Improving a nanobody against a bacterial SMI1/KNR4 family protein

The target, a bacterial SMI1/KNR4 family protein: MNKDLEAFKEHLSWLIHPSQIDTVSEAEISLSPKFTDTFPILTDLISQARVLNLDIDHQPHRLFSWTNKNHEIFGWLNKTEPDFTSPLPFIEEHRLLLDEIGGIRESFNQPHPSLSNNQEFMFLGSECSLGINDWDDHYEDLCNNENQLPIDFKNFITFVIEANGNATVYDPKTKEVFLFAHDHAFDNVDFLENQPEYTFHTFHNITYFADYVEALAQEWKNELL

The starting binder, a nanobody (VHH): DVQLVESGGGLVQAGGSLGLSCAASGTISGYFVWGWYRQAPGKQREMVATSLSDDRTVYADSAKGRFTISRDNAKNTVYLQMNSLKPEDTAVYYCNYLIFYGRGGSAKYWGQGTQVTVSS

The site included the target's helical residues Trp135, Asp137, His138 and Asp141, its loop residues Asp134, Asn164, His182 and Tyr198, and its strand residues Glu106 and Glu120. It thus offered aromatic rings for packing and acidic groups for charge pairing. The nanobody met it with all three binding loops (CDR1, CDR2 and CDR3) and part of its framework. Residues are numbered sequentially along each chain, not by an antibody scheme.

All structures and effects described here came from computation, not from experiment. Each round began from the best design so far and was judged against it.

1. The first round combined Val33Pro in CDR1, Leu52Tyr in CDR2, and Leu98Phe and Tyr101Arg in CDR3. Val33, Leu52 and Leu98 all lay against target Trp135. Leu52 also met target His138 and His182, Leu98 met target Asp134, and Tyr101 had no steady partner. As far as predicted binding went, the set was neutral, and it was dropped. The pose shifted: Pro33 reached target His138, Tyr52 hydrogen-bonded to it, and Phe98 and Arg101 only grazed the target. Gains and losses may have cancelled, so this said little about any single substitution.

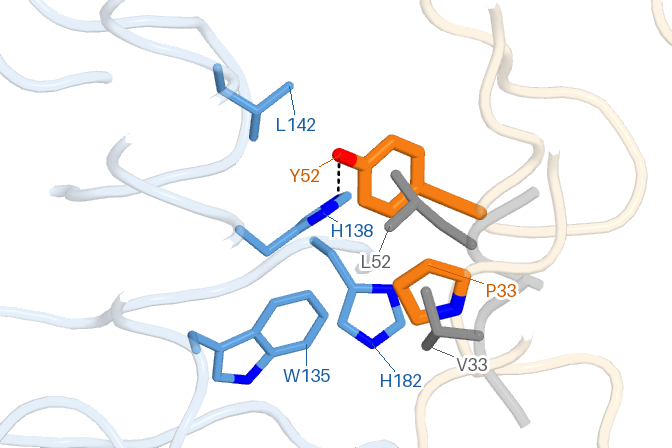
Leu52Tyr and Val33Pro, with old side chains in gray, new ones in orange, and target Trp135, His138, Leu142 and His182 in blue. Each close-up shows one of several predicted models, with close polar atoms joined by dashes; a bond that most other predictions lack is treated as absent in the text.

2. Leu52Tyr was next paired with Tyr31Phe in CDR1. Tyr31 had rested on target Asn164 and His182, and Leu52 on target Trp135, His138 and His182. Here is what the pair did to this binder: it raised predicted affinity, and both substitutions were carried forward. Phe31 kept the same partners, while Tyr52 gave up target Trp135 and hydrogen-bonded to target His138. The binder's Thr50 also settled against that histidine. Tyrosine offers a ring and a hydroxyl that leucine lacks, a plausible match for histidine, though this round did not separate the two substitutions.

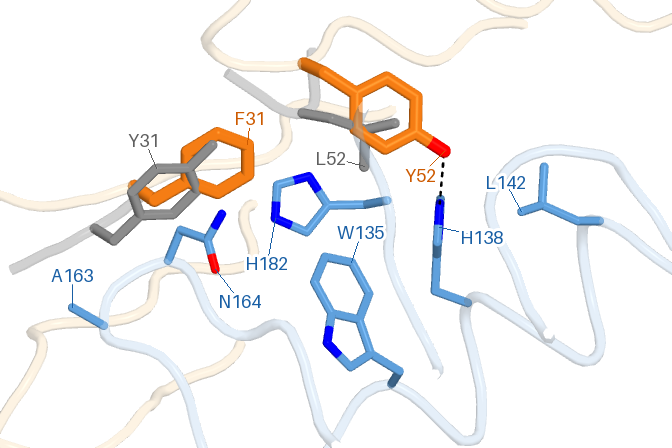
Leu52Tyr and Tyr31Phe near target Trp135, His138, Asn164 and His182.

3. Leu98Phe was tried alone, at a CDR3 position that lay against target Trp135. Adding it was expected to make binding tighter, and it was kept. Phe98 covered target Asp134 as well as Trp135, and the binder's Lys108 gained a hydrogen bond to the backbone of target Asp134. The broader ring probably filled this space better. A substitution from the neutral set of round 1 had proved useful in another setting.

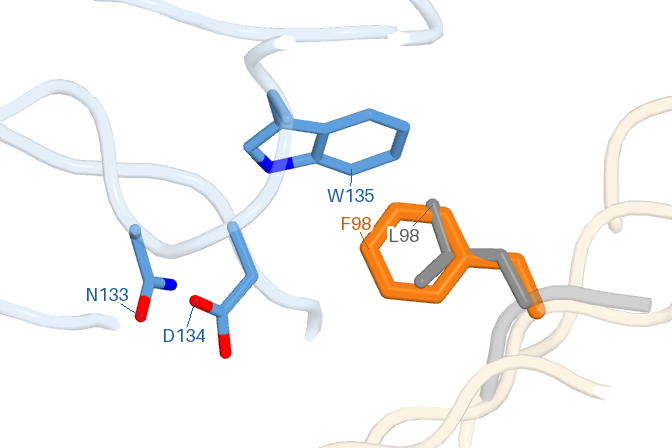
Leu98Phe beside target Asn133, Asp134 and Trp135.

4. Asp55Gly removed a CDR2 side chain that had no lasting contact with the target. For modelled binding, the substitution was neutral, and it was not kept. Glycine made no steady contact either, suggesting that this position lay outside the working interface.

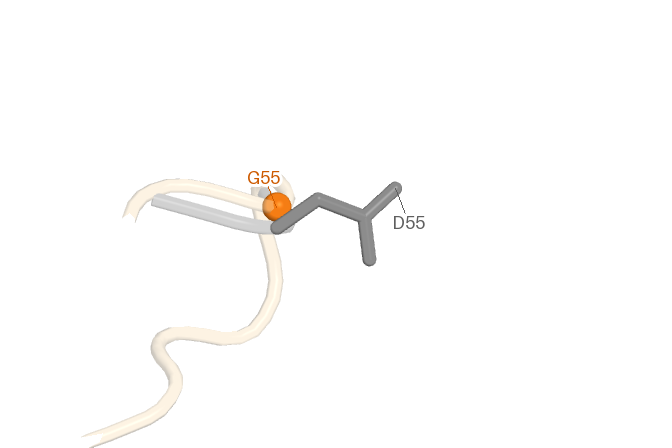
Asp55Gly, with no target residue near enough to be drawn.

5. Phe31Val, Thr50Trp, Tyr52Val and Phe100Ile came together. Phe31 had touched target Ala163 and Asn164, Thr50 and Tyr52 had shared target His138, and Phe100 in CDR3 had covered target Trp135, Asn164 and Gly165. The set sharply lowered predicted affinity and was discarded. The binder could no longer be placed reliably, so no new contacts could be read. Replacing three rings with smaller branched side chains may have left gaps, and tryptophan may have crowded position 50.

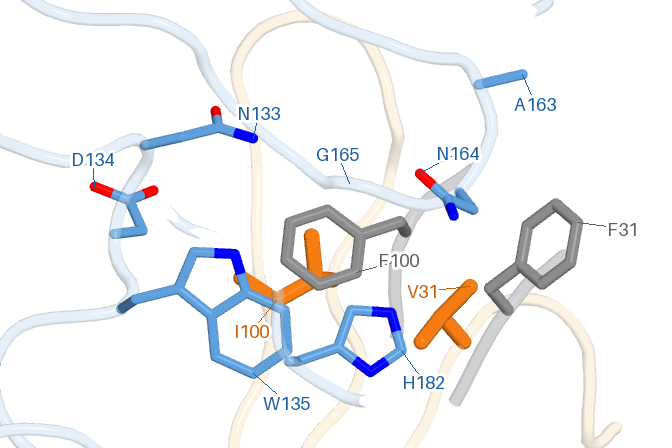
Phe100Ile and Phe31Val with target Trp135, Ala163, Asn164 and Gly165.

6. This round made Phe31Leu, Asp54Glu, Gly102Leu and Lys108Ile. Phe31 had lain on target Ala163 and Asn164, Asp54 had grazed target Asp183, and Gly102 had grazed target Glu120 and Ala163. Lys108 in CDR3 had bonded to the backbone of target Asp134 and formed a salt bridge with target Asp137. Adding these was expected to make binding far weaker, and none was retained. Ile108 lost both polar links, Leu31 touched target Asn164 and His182, and neither Glu54 nor Leu102 found a firm partner. The lost charge pair was a likely contributor, though it was not tested alone.

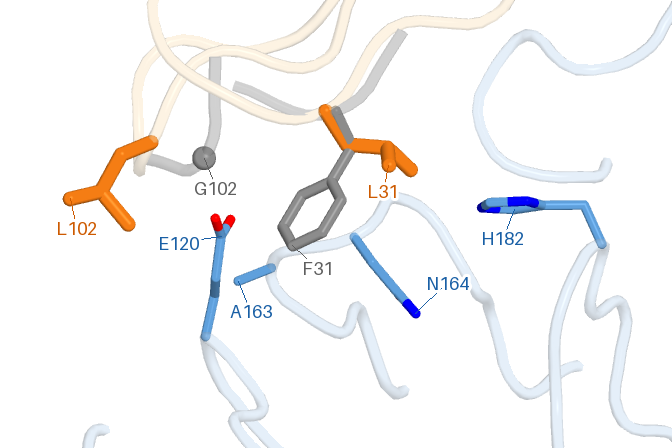
Phe31Leu and Gly102Leu near target Glu120, Ala163, Asn164 and His182.

7. Phe31Tyr and Tyr52Leu restored two starting residues, alongside Thr57Ser and Phe100Trp. Phe31 and Phe100 had shared target Asn164, Phe100 had also met target Trp135, and Tyr52 had bonded to target His138. Thr57 in CDR2 had no steady partner. As far as predicted binding went, the combination was highly detrimental, and it was dropped. No dependable bound arrangement emerged. Loss of the Tyr52 hydrogen bond and an oversized ring at position 100 were both possible causes.

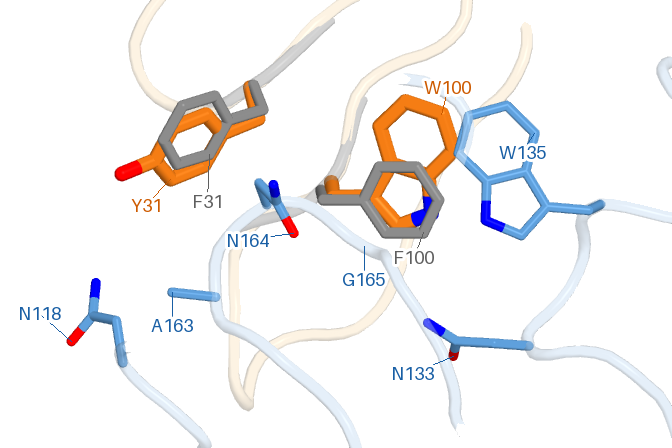
Phe100Trp and Phe31Tyr with target Trp135, Ala163, Asn164 and Gly165.

8. Asp54Ser altered a CDR2 residue that only brushed target Asp183. It left predicted affinity about unchanged and was not adopted. Serine sat more closely against that aspartate, perhaps because two negative charges no longer faced each other, but the contact brought no clear advantage.

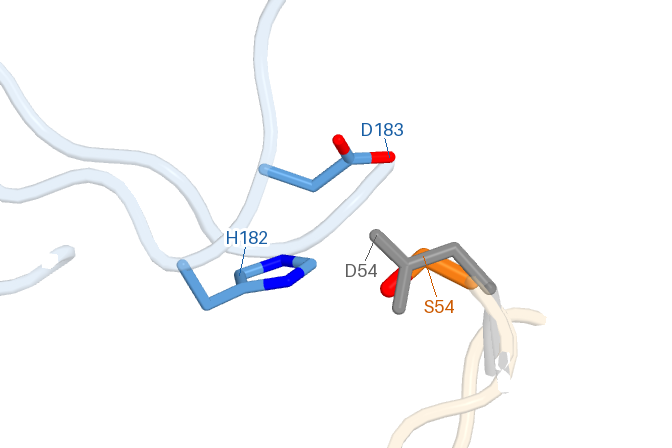
Asp54Ser beside target His182 and Asp183.

9. Phe31Tyr returned a hydroxyl to the ring lying on target Ala163 and Asn164. With it, binding was expected to be much the same, so Phe31 stayed. Tyrosine kept both partners. The hydroxyl apparently mattered little, which pointed to Leu52Tyr as the likelier source of the gain in round 2.

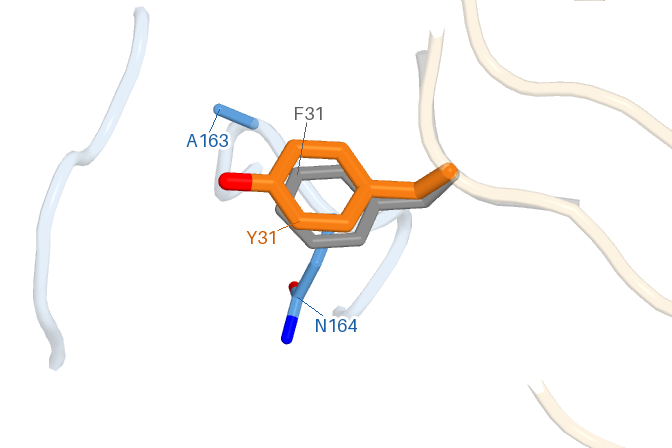
Phe31Tyr beside target Ala163 and Asn164.

10. Arg56Phe replaced a CDR2 arginine that hydrogen-bonded to the backbone of target His182 and leaned on target Tyr198. For computed binding, this single substitution was severely detrimental, and Arg56 remained. The variant had no trustworthy placement on the target. Phenylalanine lacks arginine's charge, flexible reach and hydrogen-bond donors, so one or more of these probably helped anchor the binder.

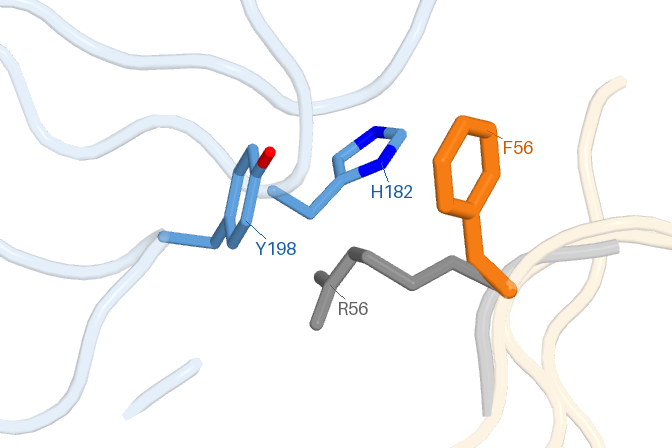
Arg56Phe, laid onto the earlier design's pose, with target His182 and Tyr198.

11. Val33Leu lengthened a CDR1 side chain that rested on target Trp135. Its effect was to lower predicted affinity, and it was set aside. Leu33 reached target His138 as well, but the binder's Thr50 and Tyr52 stopped packing against that ring. Although hydrogen bonds appeared elsewhere, leucine may have disturbed its neighbours in this version of the binder.

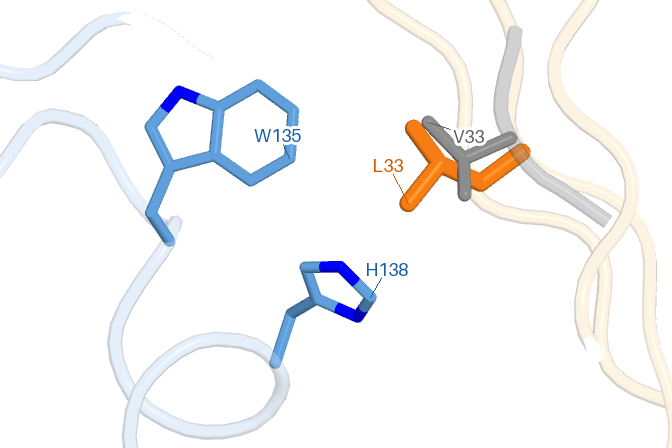
Val33Leu beside target Trp135 and His138.

12. Val33Leu and Asp54Ser were tried again, with Phe32His and Gly102Tyr. Val33 had rested on target Trp135, and Phe32 had no steady partner. Asp54 had brushed target Asp183, and Gly102 in CDR3 had brushed target Glu120 and Ala163. Adding the four was expected to make binding tighter, and all were carried forward. Tyr102 lay against target Trp14 and Ala163, and Leu33 spanned target Trp135 and His138. Ser54 only grazed target His182, and His32 found no lasting contact. Since Val33Leu alone had been unfavorable and Asp54Ser neutral, the new surface covered by Tyr102 was a plausible explanation, though His32 or a joint effect could not be excluded.

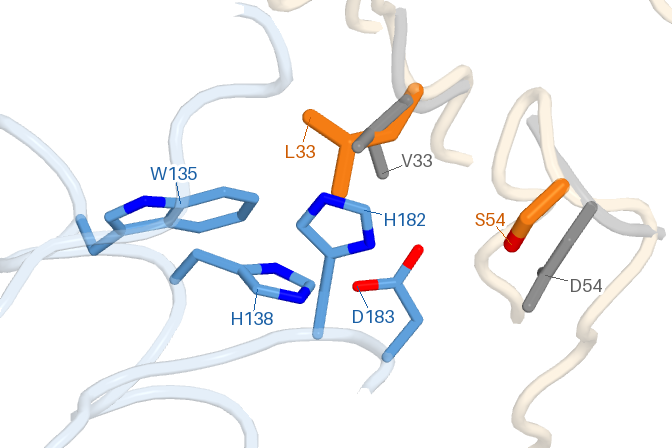
Val33Leu and Asp54Ser near target Trp135, His138, His182 and Asp183.

13. Phe31Tyr was combined with Tyr102Gly. Phe31 had touched target Asn164 and His182, and Tyr102 had touched target Trp14 and Ala163. As far as predicted binding went, the pair was detrimental, and it was not kept. Tyr31 held the same partners, whereas Gly102 lost target Trp14 and merely skimmed target Glu120 and Ala163. Because Phe31Tyr had been neutral in round 9, the missing ring at position 102 was the likely cause.

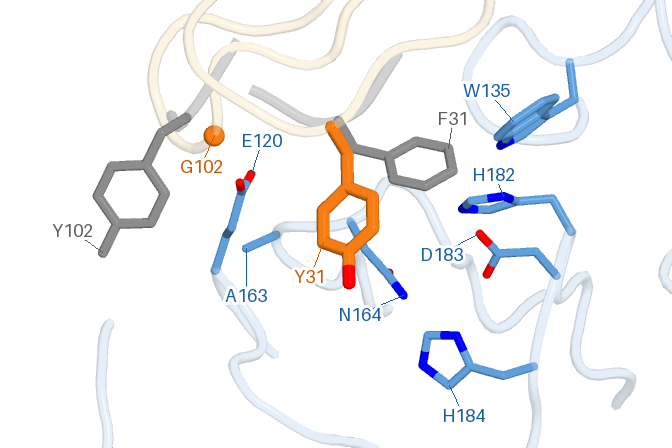
Phe31Tyr and Tyr102Gly near target Glu120, Ala163, Asn164 and His182.

14. Phe31Leu and Leu33Tyr changed CDR1, where Phe31 met target Asn164 and His182, and Leu33 met target Trp135 and His138. Together they greatly lowered predicted affinity and were rejected. Both new residues kept the old partners, and the binder's Lys108 lost its bond to the backbone of target Asp134. These contacts hardly explained so large a drop; a poorer fit in shape was one possibility.

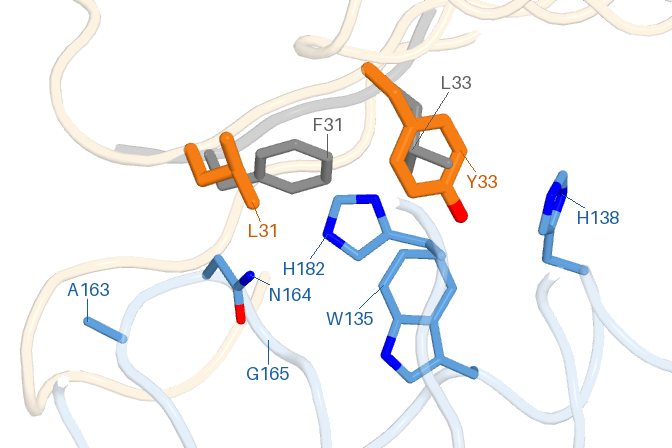
Phe31Leu and Leu33Tyr near target Trp135, His138, Asn164 and His182.

15. Leu33Trp was paired with Arg103Phe. Leu33 had spanned target Trp135 and His138. Arg103 in CDR3 had formed a salt bridge with target Glu106, hydrogen-bonded with target Glu120, and lain along target Leu15. Adding the pair was expected to make binding much weaker, and it was discarded. Trp33 kept leucine's partners, but Phe103 had no steady contact, and the binder's Phe98 came away from target Trp135. Losing arginine's polar network probably hurt, and the bulk of tryptophan may have added to the cost.

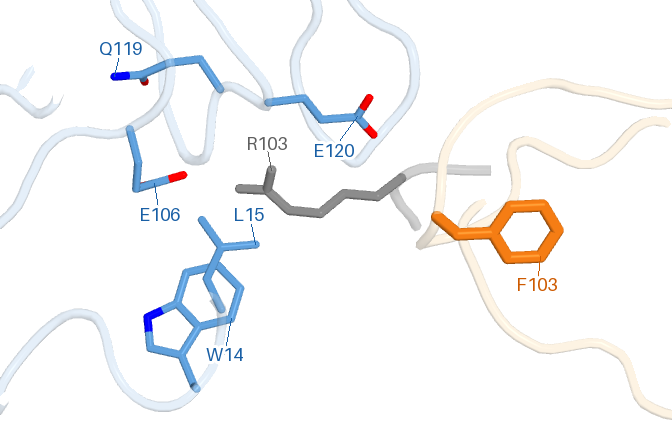
Arg103Phe with target Trp14, Leu15, Glu106 and Glu120.

16. Leu33Tyr and Arg103Leu changed the same positions, the first resting on target Trp135 and His138, the second engaging target Leu15, Glu106 and Glu120. For modelled binding, the pair was strongly detrimental, and the best design so far stood. Tyr33 hydrogen-bonded to target His182 and the backbone of target Asn164, but left target His138. Leu103 had no steady partner. The new bonds apparently could not offset the lost arginine, an ill-fitting ring at position 33, or both.

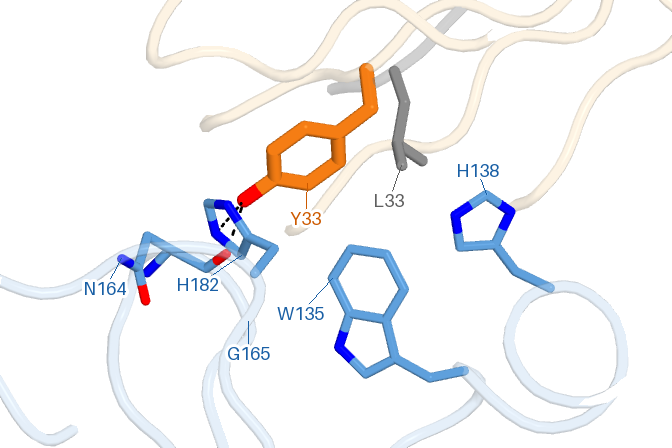
Leu33Tyr among target Trp135, His138, Asn164, Gly165 and His182.

The best design overall came from round 12. It carried Tyr31Phe, Phe32His, Val33Leu, Leu52Tyr, Asp54Ser, Leu98Phe and Gly102Tyr. Its predicted binding was far better than that of the starting nanobody, and its interface was modelled with confidence.

Its sequence: DVQLVESGGGLVQAGGSLGLSCAASGTISGFHLWGWYRQAPGKQREMVATSYSSDRTVYADSAKGRFTISRDNAKNTVYLQMNSLKPEDTAVYYCNYFIFYYRGGSAKYWGQGTQVTVSS

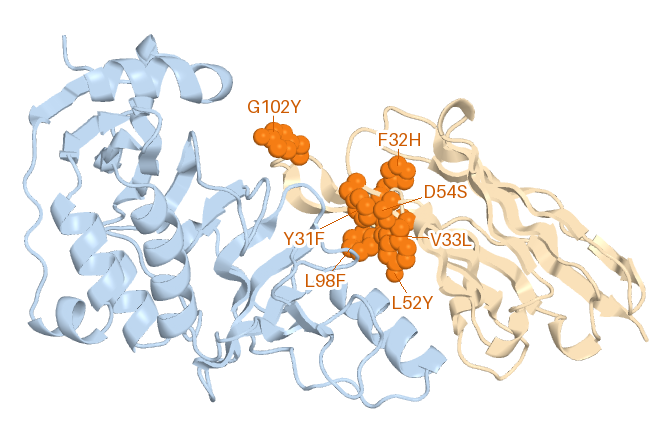
The whole final complex, with the target in pale blue, the binder in pale orange, and side chains that differ from the start as orange spheres.

The predictions favor a binder that brings aromatic side chains to the target's rings and nearby loops. Phe98, against target Asp134 and Trp135, has the most direct support. Tyr52, bonded to target His138, and Tyr102, against target Trp14, are supported by comparisons between rounds. Position 31 accepts phenylalanine or tyrosine near target Asn164. Phe100 on target Trp135 appears worth keeping, although it was only changed alongside other residues. Position 33 appears to suit valine or leucine, depending on the rest of the design.

The predictions also favor long, positively charged side chains around this packing: Arg56 near target Tyr198, Arg103 at target Glu106 and Glu120, and Lys108 at target Asp134 and Asp137. Only Arg56 was tested alone, but every variant that made one of them hydrophobic fared far worse. The single substitutions at binder positions 54 and 55 mattered little. On the computed evidence, a designer should avoid stripping away those basic residues, replacing the contacting rings with smaller side chains, or putting a large aromatic residue at position 33.